A lysine on a short loop between two strands is the landmark of this site, and in this protein family it is the residue that carries the lipoyl group. The target is the glycine cleavage system H protein of Desulfomonile tiedjei, and the binder is a 73-residue minibinder. Nothing here is measured: every structure and every outcome is computed.

Target sequence: MNFPSDRLYSEYHLWVKMEKDQAFIGITDYAKEELGDVDYIELPEPDETVLKDKPIGIFETSKAVTDIIAPLSGIVVEKNVALLESPEILSDDPYGDGWLIILEPSNPEELDELMKAADYAKLVAGEADE

Starting binder: SNYTRDFDEMSDEEFADYFGKLSPERREIKKAIREKHGYPKEDIALMQEFLKSGGGEDLVKYRDIMQAHLARQ

The two are predicted to dock like this:
């Protein structure tokens, strides 16, 4: 599994990459492996307000539904429409074209609660022992 | 632990909350997913009627068709 060092990570297995004042958000390689093949995705709409640690969308597979948990509070700038039409992009390019949403963060202090790649790798290793 | 809920482990109430109140647009999305996964046409037609009904017994039948199909794969 690969966890790029150029971004931050949530305990709900999302990455956050800051580009100026905007946060690009997607799934990690760990989430990709845990989800398997995703059939259907719901994402919040542009201009919607989201709150850190609250459900904002879903991934549905043939066997299960998984909540998407916001890694930051903010306003949705954009959702990845291509992903909604072609969910396989999640598996093909989770760190690139497989992004979920772009947020404008409302509380930048929340970035301090996210993990760097090394700490995220420790969290994933601990979950593997369960 | 990632707020994942397996369909076969959901209570009937929980399953009905997820599938029982779909909009017509979302019902068409579910139909397309079942077509992609090779469900027989007669099963897809029944599943669409069960989703449109949204009644508890019908949603149990919907889940039964899902589980039978998954077991054949």
């Amino acid at each position: 599994m690969n966890f790029p060092s150029d971004r931050l990570y949530s305990e709900y297995h999302l990455w956050v990459k800051m580009e100026k004042d905007q946060a690009f958000i997607g799934i990690t390689d760990y989430a990709k492996e845990e989800l398997g093949d995703v059939d259907y995705i719901e994402l919040p709409e542009p201009d919607e307000t989201v709150l850190k640690d609250k459900p904002i969308g879903i991934f549905e597979t043939s066997k299960a539904v998984t909540d998407i948990i916001a890694p930051l509070s903010g306003i949705v700038v954009e959702k990845n429409v291509a992903l909604l039409e072609s969910p396989e992009i999640l598996s093909d390019d989770p760190y690139g074209d497989g992004w979920l949403i772009i947020l404008e963060p409302s509380n930048p202090e929340e970035l301090d609660e996210l993990m760097k790649a090394a700490d995220y790798a420790k969290l994933v290793a601990g979950e593997a022992d369960e | 632990s990632n707020y994942t809920r397996d369909f076969d482990e959901m209570s009937d109430e929980e399953f009905a909350d997820y599938f029982g109140k779909l909009s017509p647009e979302r019902r068409e999305i579910k139909k397309a997913i079942r077509e992609k996964h090779g469900y027989p046409k007669e099963d897809i037609a029944l599943m669409q009627e069960f989703l449109k009904s949204g009644g508890g017994e019908d949603l149990v039948k919907y889940r039964d068709i899902m589980q039978a199909h998954l077991a054949r794969q």

That lysine is target K63. The binder's short strand pairs with the target strand just after it, with backbone hydrogen bonds running from binder Y3, R5 and F7 to target D67, V65 and K63, respectively. The binder's first helix lies over target I58, E60 and V65, its second faces D39, Y40, E42 and E60, and its fourth reaches K63. Each mutant is built on the current lead and compared with it, beginning with the starting binder.

With Y to F at position 18 introduced, predicted affinity for the target falls. In the first helix, binder Y18 rests against target I58, E60 and V65 and hydrogen bonds to E60. Phenylalanine keeps I58 and V65 but, lacking the hydroxyl, loses E60. Binder R34 gains a salt bridge to E60, and M10 replaces R5 against V65, but these shifts apparently do not compensate. The lead keeps its tyrosine.

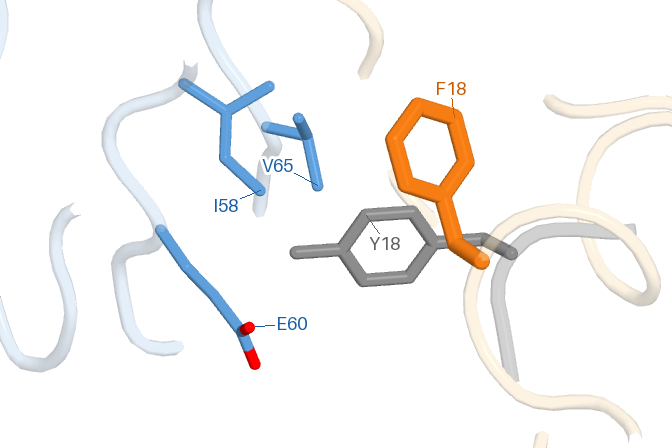
Y to F at position 18, with the old side chain in gray, the new one in orange, and target I58, E60 and V65 in blue. Throughout, dashed lines are the polar contacts of just the one model drawn; the description keeps to bonds found in a majority of the models.

The combined effect of H to K at position 37, E to K at position 49 and L to R at position 70 on binding is predicted to be neutral. In the second helix, K37 trades histidine's hydrogen bond to target D39 for a salt bridge. In the fourth, R70 still lies against target K63 and adds packing and a hydrogen bond to the backbone of S62. Position 49, in the third helix, has no lasting contact either way. Binder K36 also pairs with target E88, yet the extra polar contacts bring no net gain, and the edits are dropped.

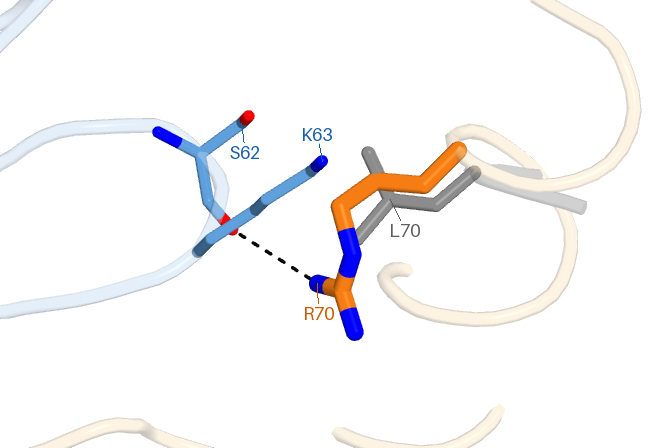
L to R at position 70, beside target S62 and K63.

The mutant with Y to Q at position 3 shows no computed change from the current lead. On the loop before the binder's strand, Y3 leans on target Y12 and D67. Glutamine leans on Y12 and T66, preserves the backbone pairing with D67 and adds a hydrogen bond to that residue's backbone. The ring seems dispensable, but the lead stays as it is.

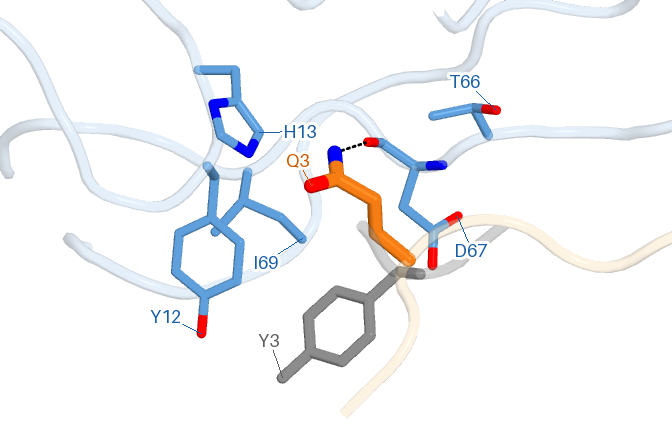
Y to Q at position 3, among target Y12, H13, T66, D67 and I69.

Y to N at position 3 gives a binder whose predicted affinity is probably indistinguishable from the current lead's. The shorter amide touches target Y12 and I69 and bonds to the D67 backbone as glutamine does. The backbone pairing common to all three residues may matter more than the side chain. Y3 remains.

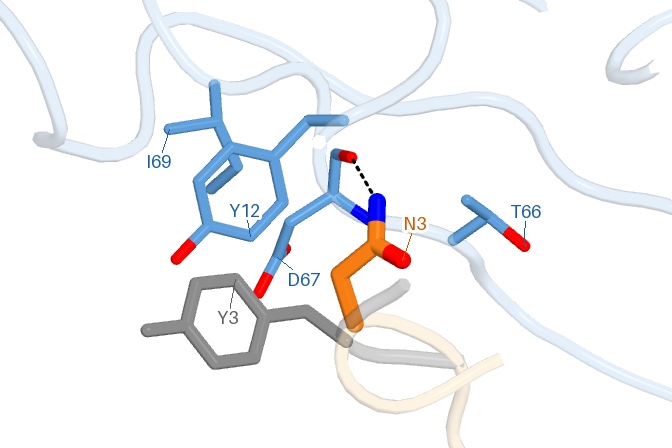
Y to N at position 3, with target Y12, T66, D67 and I69.

For F to L at position 19, K to I at position 30 and L to V at position 70, the computed binding outlook is strongly negative. No reliable bound arrangement emerges, so there are no new contacts to read. In the lead, F19 of the first helix grazes target E60, K30 of the second forms a salt bridge with it, and L70 rests on K63. Isoleucine cannot offer that carboxylate a polar partner, and the smaller residues could disturb the binder's own packing, but the causes cannot be separated. All three edits are discarded.

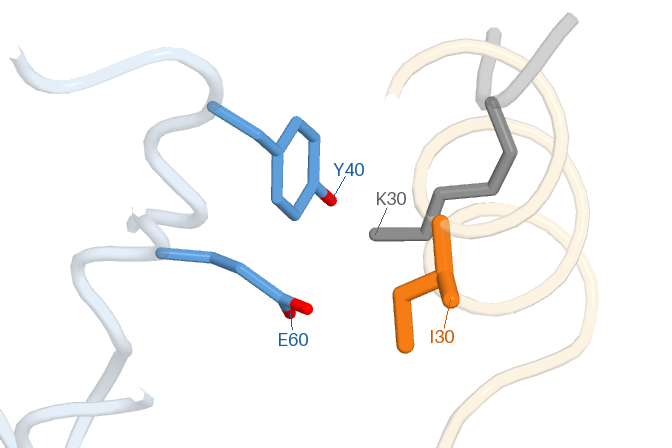
K to I at position 30, near target Y40 and E60.

With N to Y at position 2, R to H at position 5 and Y to F at position 18 present, the binder's hold is expected to loosen greatly. Near the amino terminus, Y2 gains contact with target Y12. On the strand, H5 keeps its backbone pairing but loses packing on V65, and its link to D67 becomes a hydrogen bond instead of a salt bridge. F18 again loses E60, while binder R34 and K36 pick up target E60 and D39. The drop exceeds that of F18 alone, suggesting a cost from the other edits or their combination. None is kept.

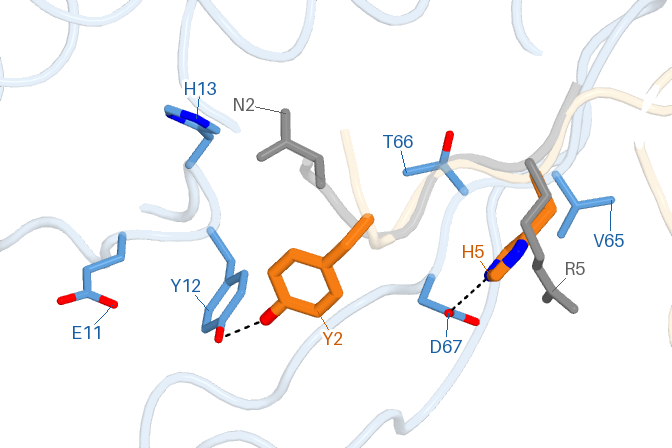
R to H at position 5 and N to Y at position 2, with target Y12, V65 and D67 among the neighbors.

With N to D at position 2 introduced, modelled affinity holds steady. Neither residue on this terminal loop makes a lasting target contact, which probably explains why the added charge is tolerated. The lead is unchanged.

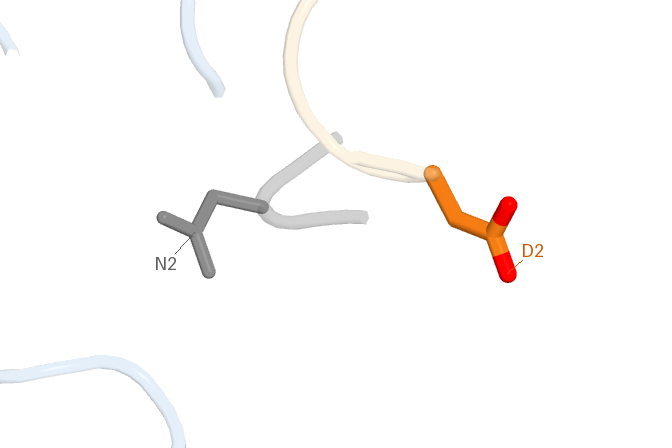
N to D at position 2, with the old binder overlaid on the new pose and no target residue close enough to draw.

The predicted effect of R to D at position 5 on binding is severely detrimental. Aspartate retains the backbone bond to target V65 but loses both the packing on V65 and the salt bridge to D67. It also places a negative charge near that carboxylate, so repulsion plausibly adds to the loss. R5 stays.

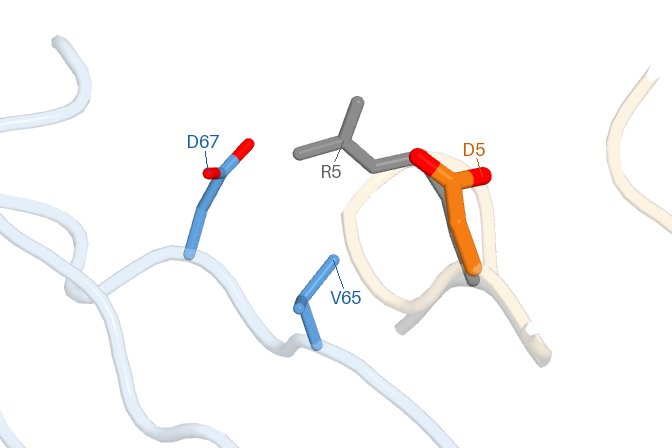
R to D at position 5, opposite target V65 and D67.

The mutant with R to Y at position 5 is computed to bind about as well as the current lead. Tyrosine keeps the backbone bond, covers target V65 and hydrogen bonds to D67. Read alongside aspartate, this suggests that positive charge is optional if the side chain can both pack and donate a hydrogen bond. The edit is not adopted.

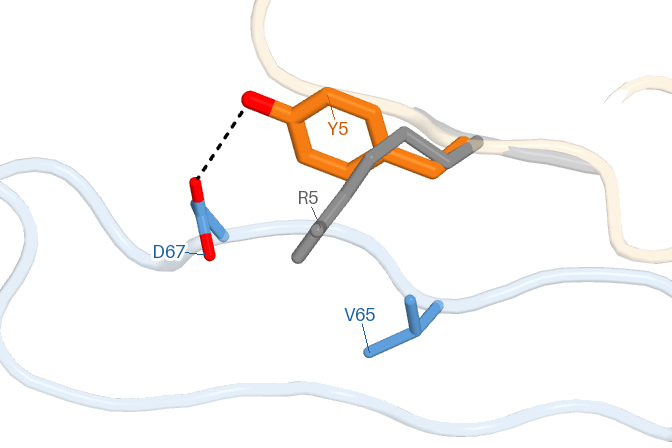
R to Y at position 5, opposite target V65 and D67.

N to Q at position 2 probably leaves binding where it is, according to the prediction. The longer amide still finds no steady partner on the target, and the lead keeps N2.

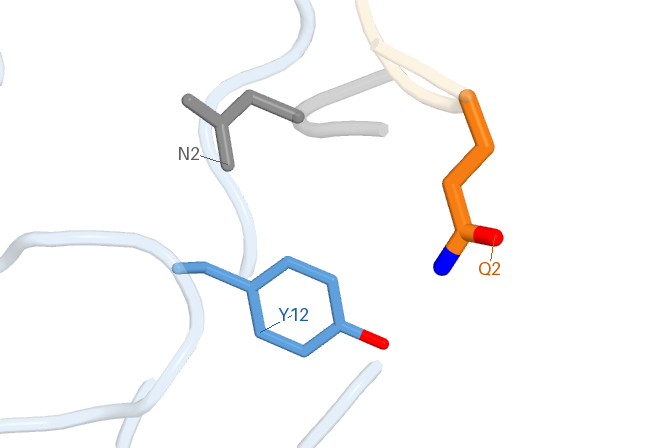
N to Q at position 2 near target Y12, with the old binder overlaid on the new pose.

For T to R at position 4, I to L at position 33 and L to V at position 70, the predicted binding outlook is negative. On the strand, R4 gives up threonine's hydrogen bond to target T66, instead touching A64 and bonding to the E34 backbone. In the second helix, L33 retains target D39 but loses Y40, while V70 still meets K63. Either lost contact could contribute, but no edit is tested alone. The set is dropped.

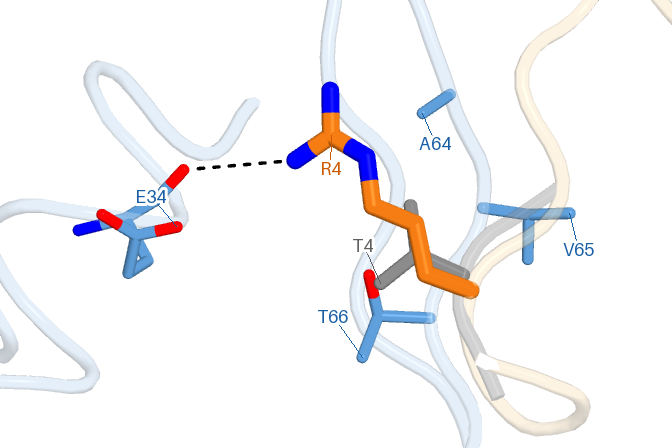
T to R at position 4, with target E34, A64, V65 and T66.

Provided K to Q at position 30 is present, the binder's hold is expected to tighten. Lysine's salt bridge to target E60 becomes a hydrogen bond from glutamine. Binder R26, a helical turn away, now bridges to E60 as well as E42, while K36 pairs with target D39 and H37 touches S62. Perhaps a neutral donor satisfies E60 while letting the arginine approach. This mutant becomes the current lead.

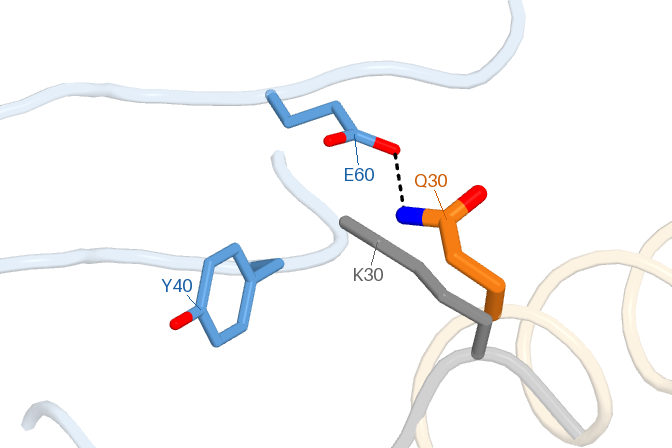
K to Q at position 30, beside target Y40 and E60.

With Y to Q at position 3, Y to Q at position 18 and R to L at position 26 introduced, predicted affinity falls steeply. No trustworthy complex is obtained. In the lead, R26 packs against and hydrogen bonds to target Y40 and bridges to E42 and E60; leucine can supply none of those polar bonds. Q18 removes the ring over I58 and V65. Since Q3 is tolerated alone in the earlier lead, suspicion falls on the other two. None carries forward.

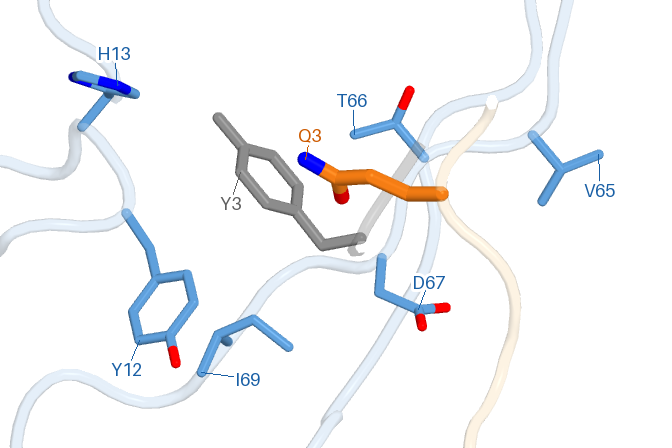
Y to Q at position 3, with target Y12, T66 and D67 among the neighbors.

The joint effect of R to H at position 5, I to T at position 29 and Q to M at position 30 is computed to be detrimental. H5 touches target V65 and hydrogen bonds to D67, without the salt bridge. T29, in the second helix, still meets target Y40, but M30 only brushes E60. Binder R26 loses its bonds to Y40 and E42, and K36 loses D39. A weakened polar network is a plausible cause, though no single edit can be blamed. The lead stands.

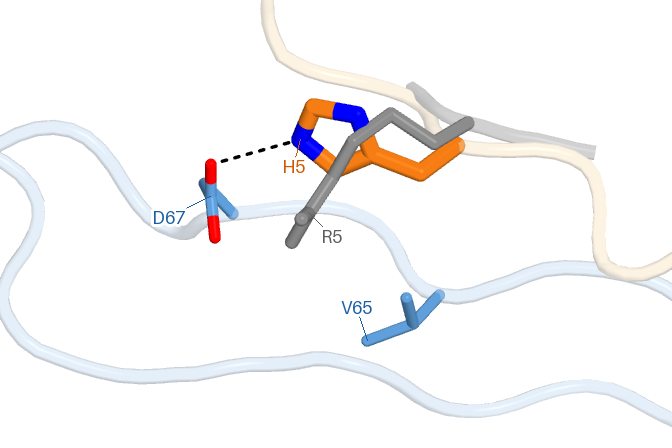
R to H at position 5, facing target V65 and D67.

The mutant with D to Q at position 6, Y to S at position 18 and R to K at position 26 is a predicted step back from the current lead. Position 6, on the strand, only skims target K63 and A64 in either form. S18 loses I58 and E60 and scarcely reaches V65, which binder R5 also stops packing against. K26 retains E42 but loses Y40 and E60, suggesting that lysine cannot match arginine's broad, flat tip. These edits are left behind.

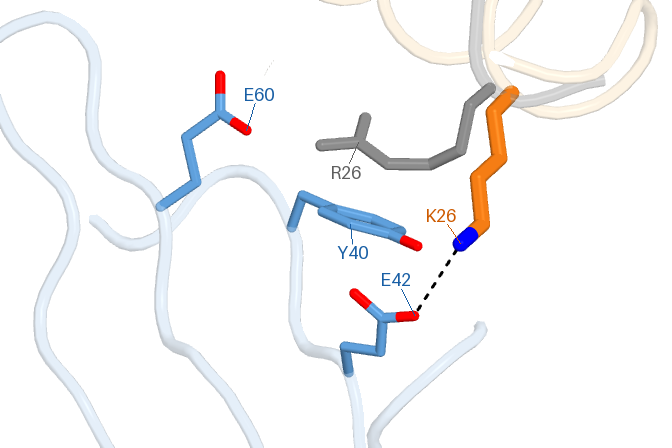
R to K at position 26, with target Y40, E42 and E60.

Q to M at position 48 yields modelled binding that is probably no different from the current lead's. This third-helix position has no sustained target contact with either side chain, and Q48 stays.

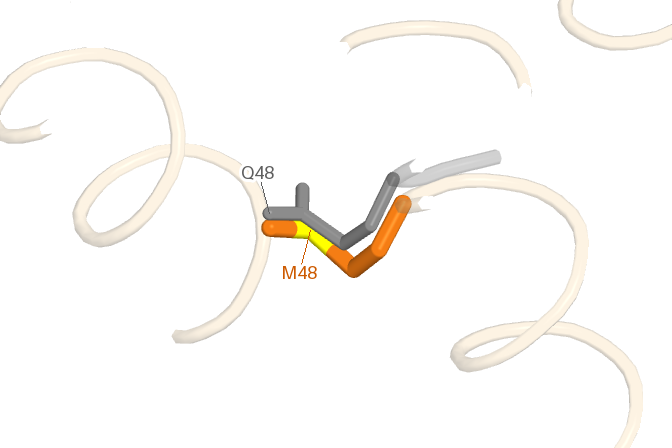
Q to M at position 48, with no target residue close enough to draw.

For D to S at position 6, G to K at position 55 and K to E at position 61, the predicted binding outlook is positive. S6 skims target K63 and A64 as aspartate does. Position 55, in a loop, and position 61, in the fourth helix, stay clear of steady contact, and binder H37 loses its touch on S62. The contacts do not explain the gain, and no edit can be credited alone. All three are kept.

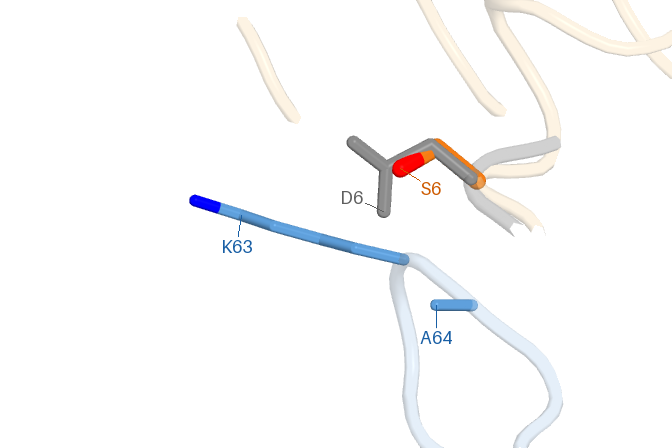
D to S at position 6, next to target K63 and A64.

This last mutant is the best overall, combining Q30, S6, K55 and E61. It is predicted to bind far better than the starting design, with a confidently modelled interface.

Final binder: SNYTRSFDEMSDEEFADYFGKLSPERREIQKAIREKHGYPKEDIALMQEFLKSGKGEDLVEYRDIMQAHLARQ

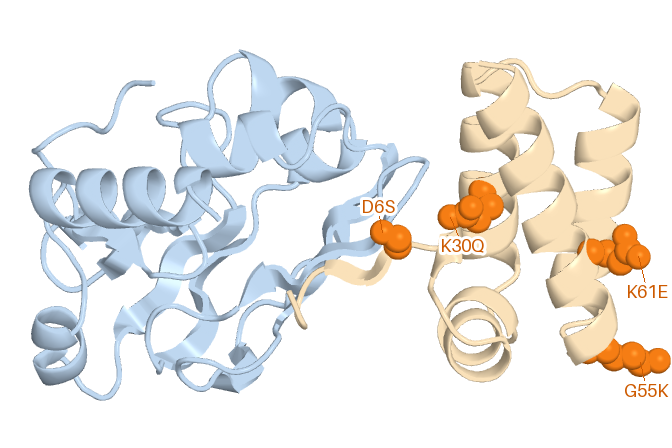
The final complex, with the target in pale blue, the binder in pale orange and the side chains that differ from the start as orange spheres.

The predictions favor a binder that pairs its backbone with the target from K63 to D67. Along that stretch, binder position 3 accepts tyrosine or an amide, T4 hydrogen bonds to target T66, and position 5 suits arginine or tyrosine, which cover V65 and donate to D67. Binder F7, never varied, lies across target E60 and S62 to V65.

Around target E60, they favor a ring with a hydroxyl at binder position 18, glutamine at 30, and arginine at 26 to link Y40, E42 and E60, though position 26 is only varied alongside other edits. Binder I29 on target Y40, I33 and H37 on D39, and L70 on S62 and K63 complete the interface. The clearest things to avoid are aspartate at position 5 and loss of the Y18 hydroxyl; nonpolar residues at 26 or 30 are also suspect, on the evidence of combined edits. Extra salt bridges alone do not guarantee tighter predicted binding.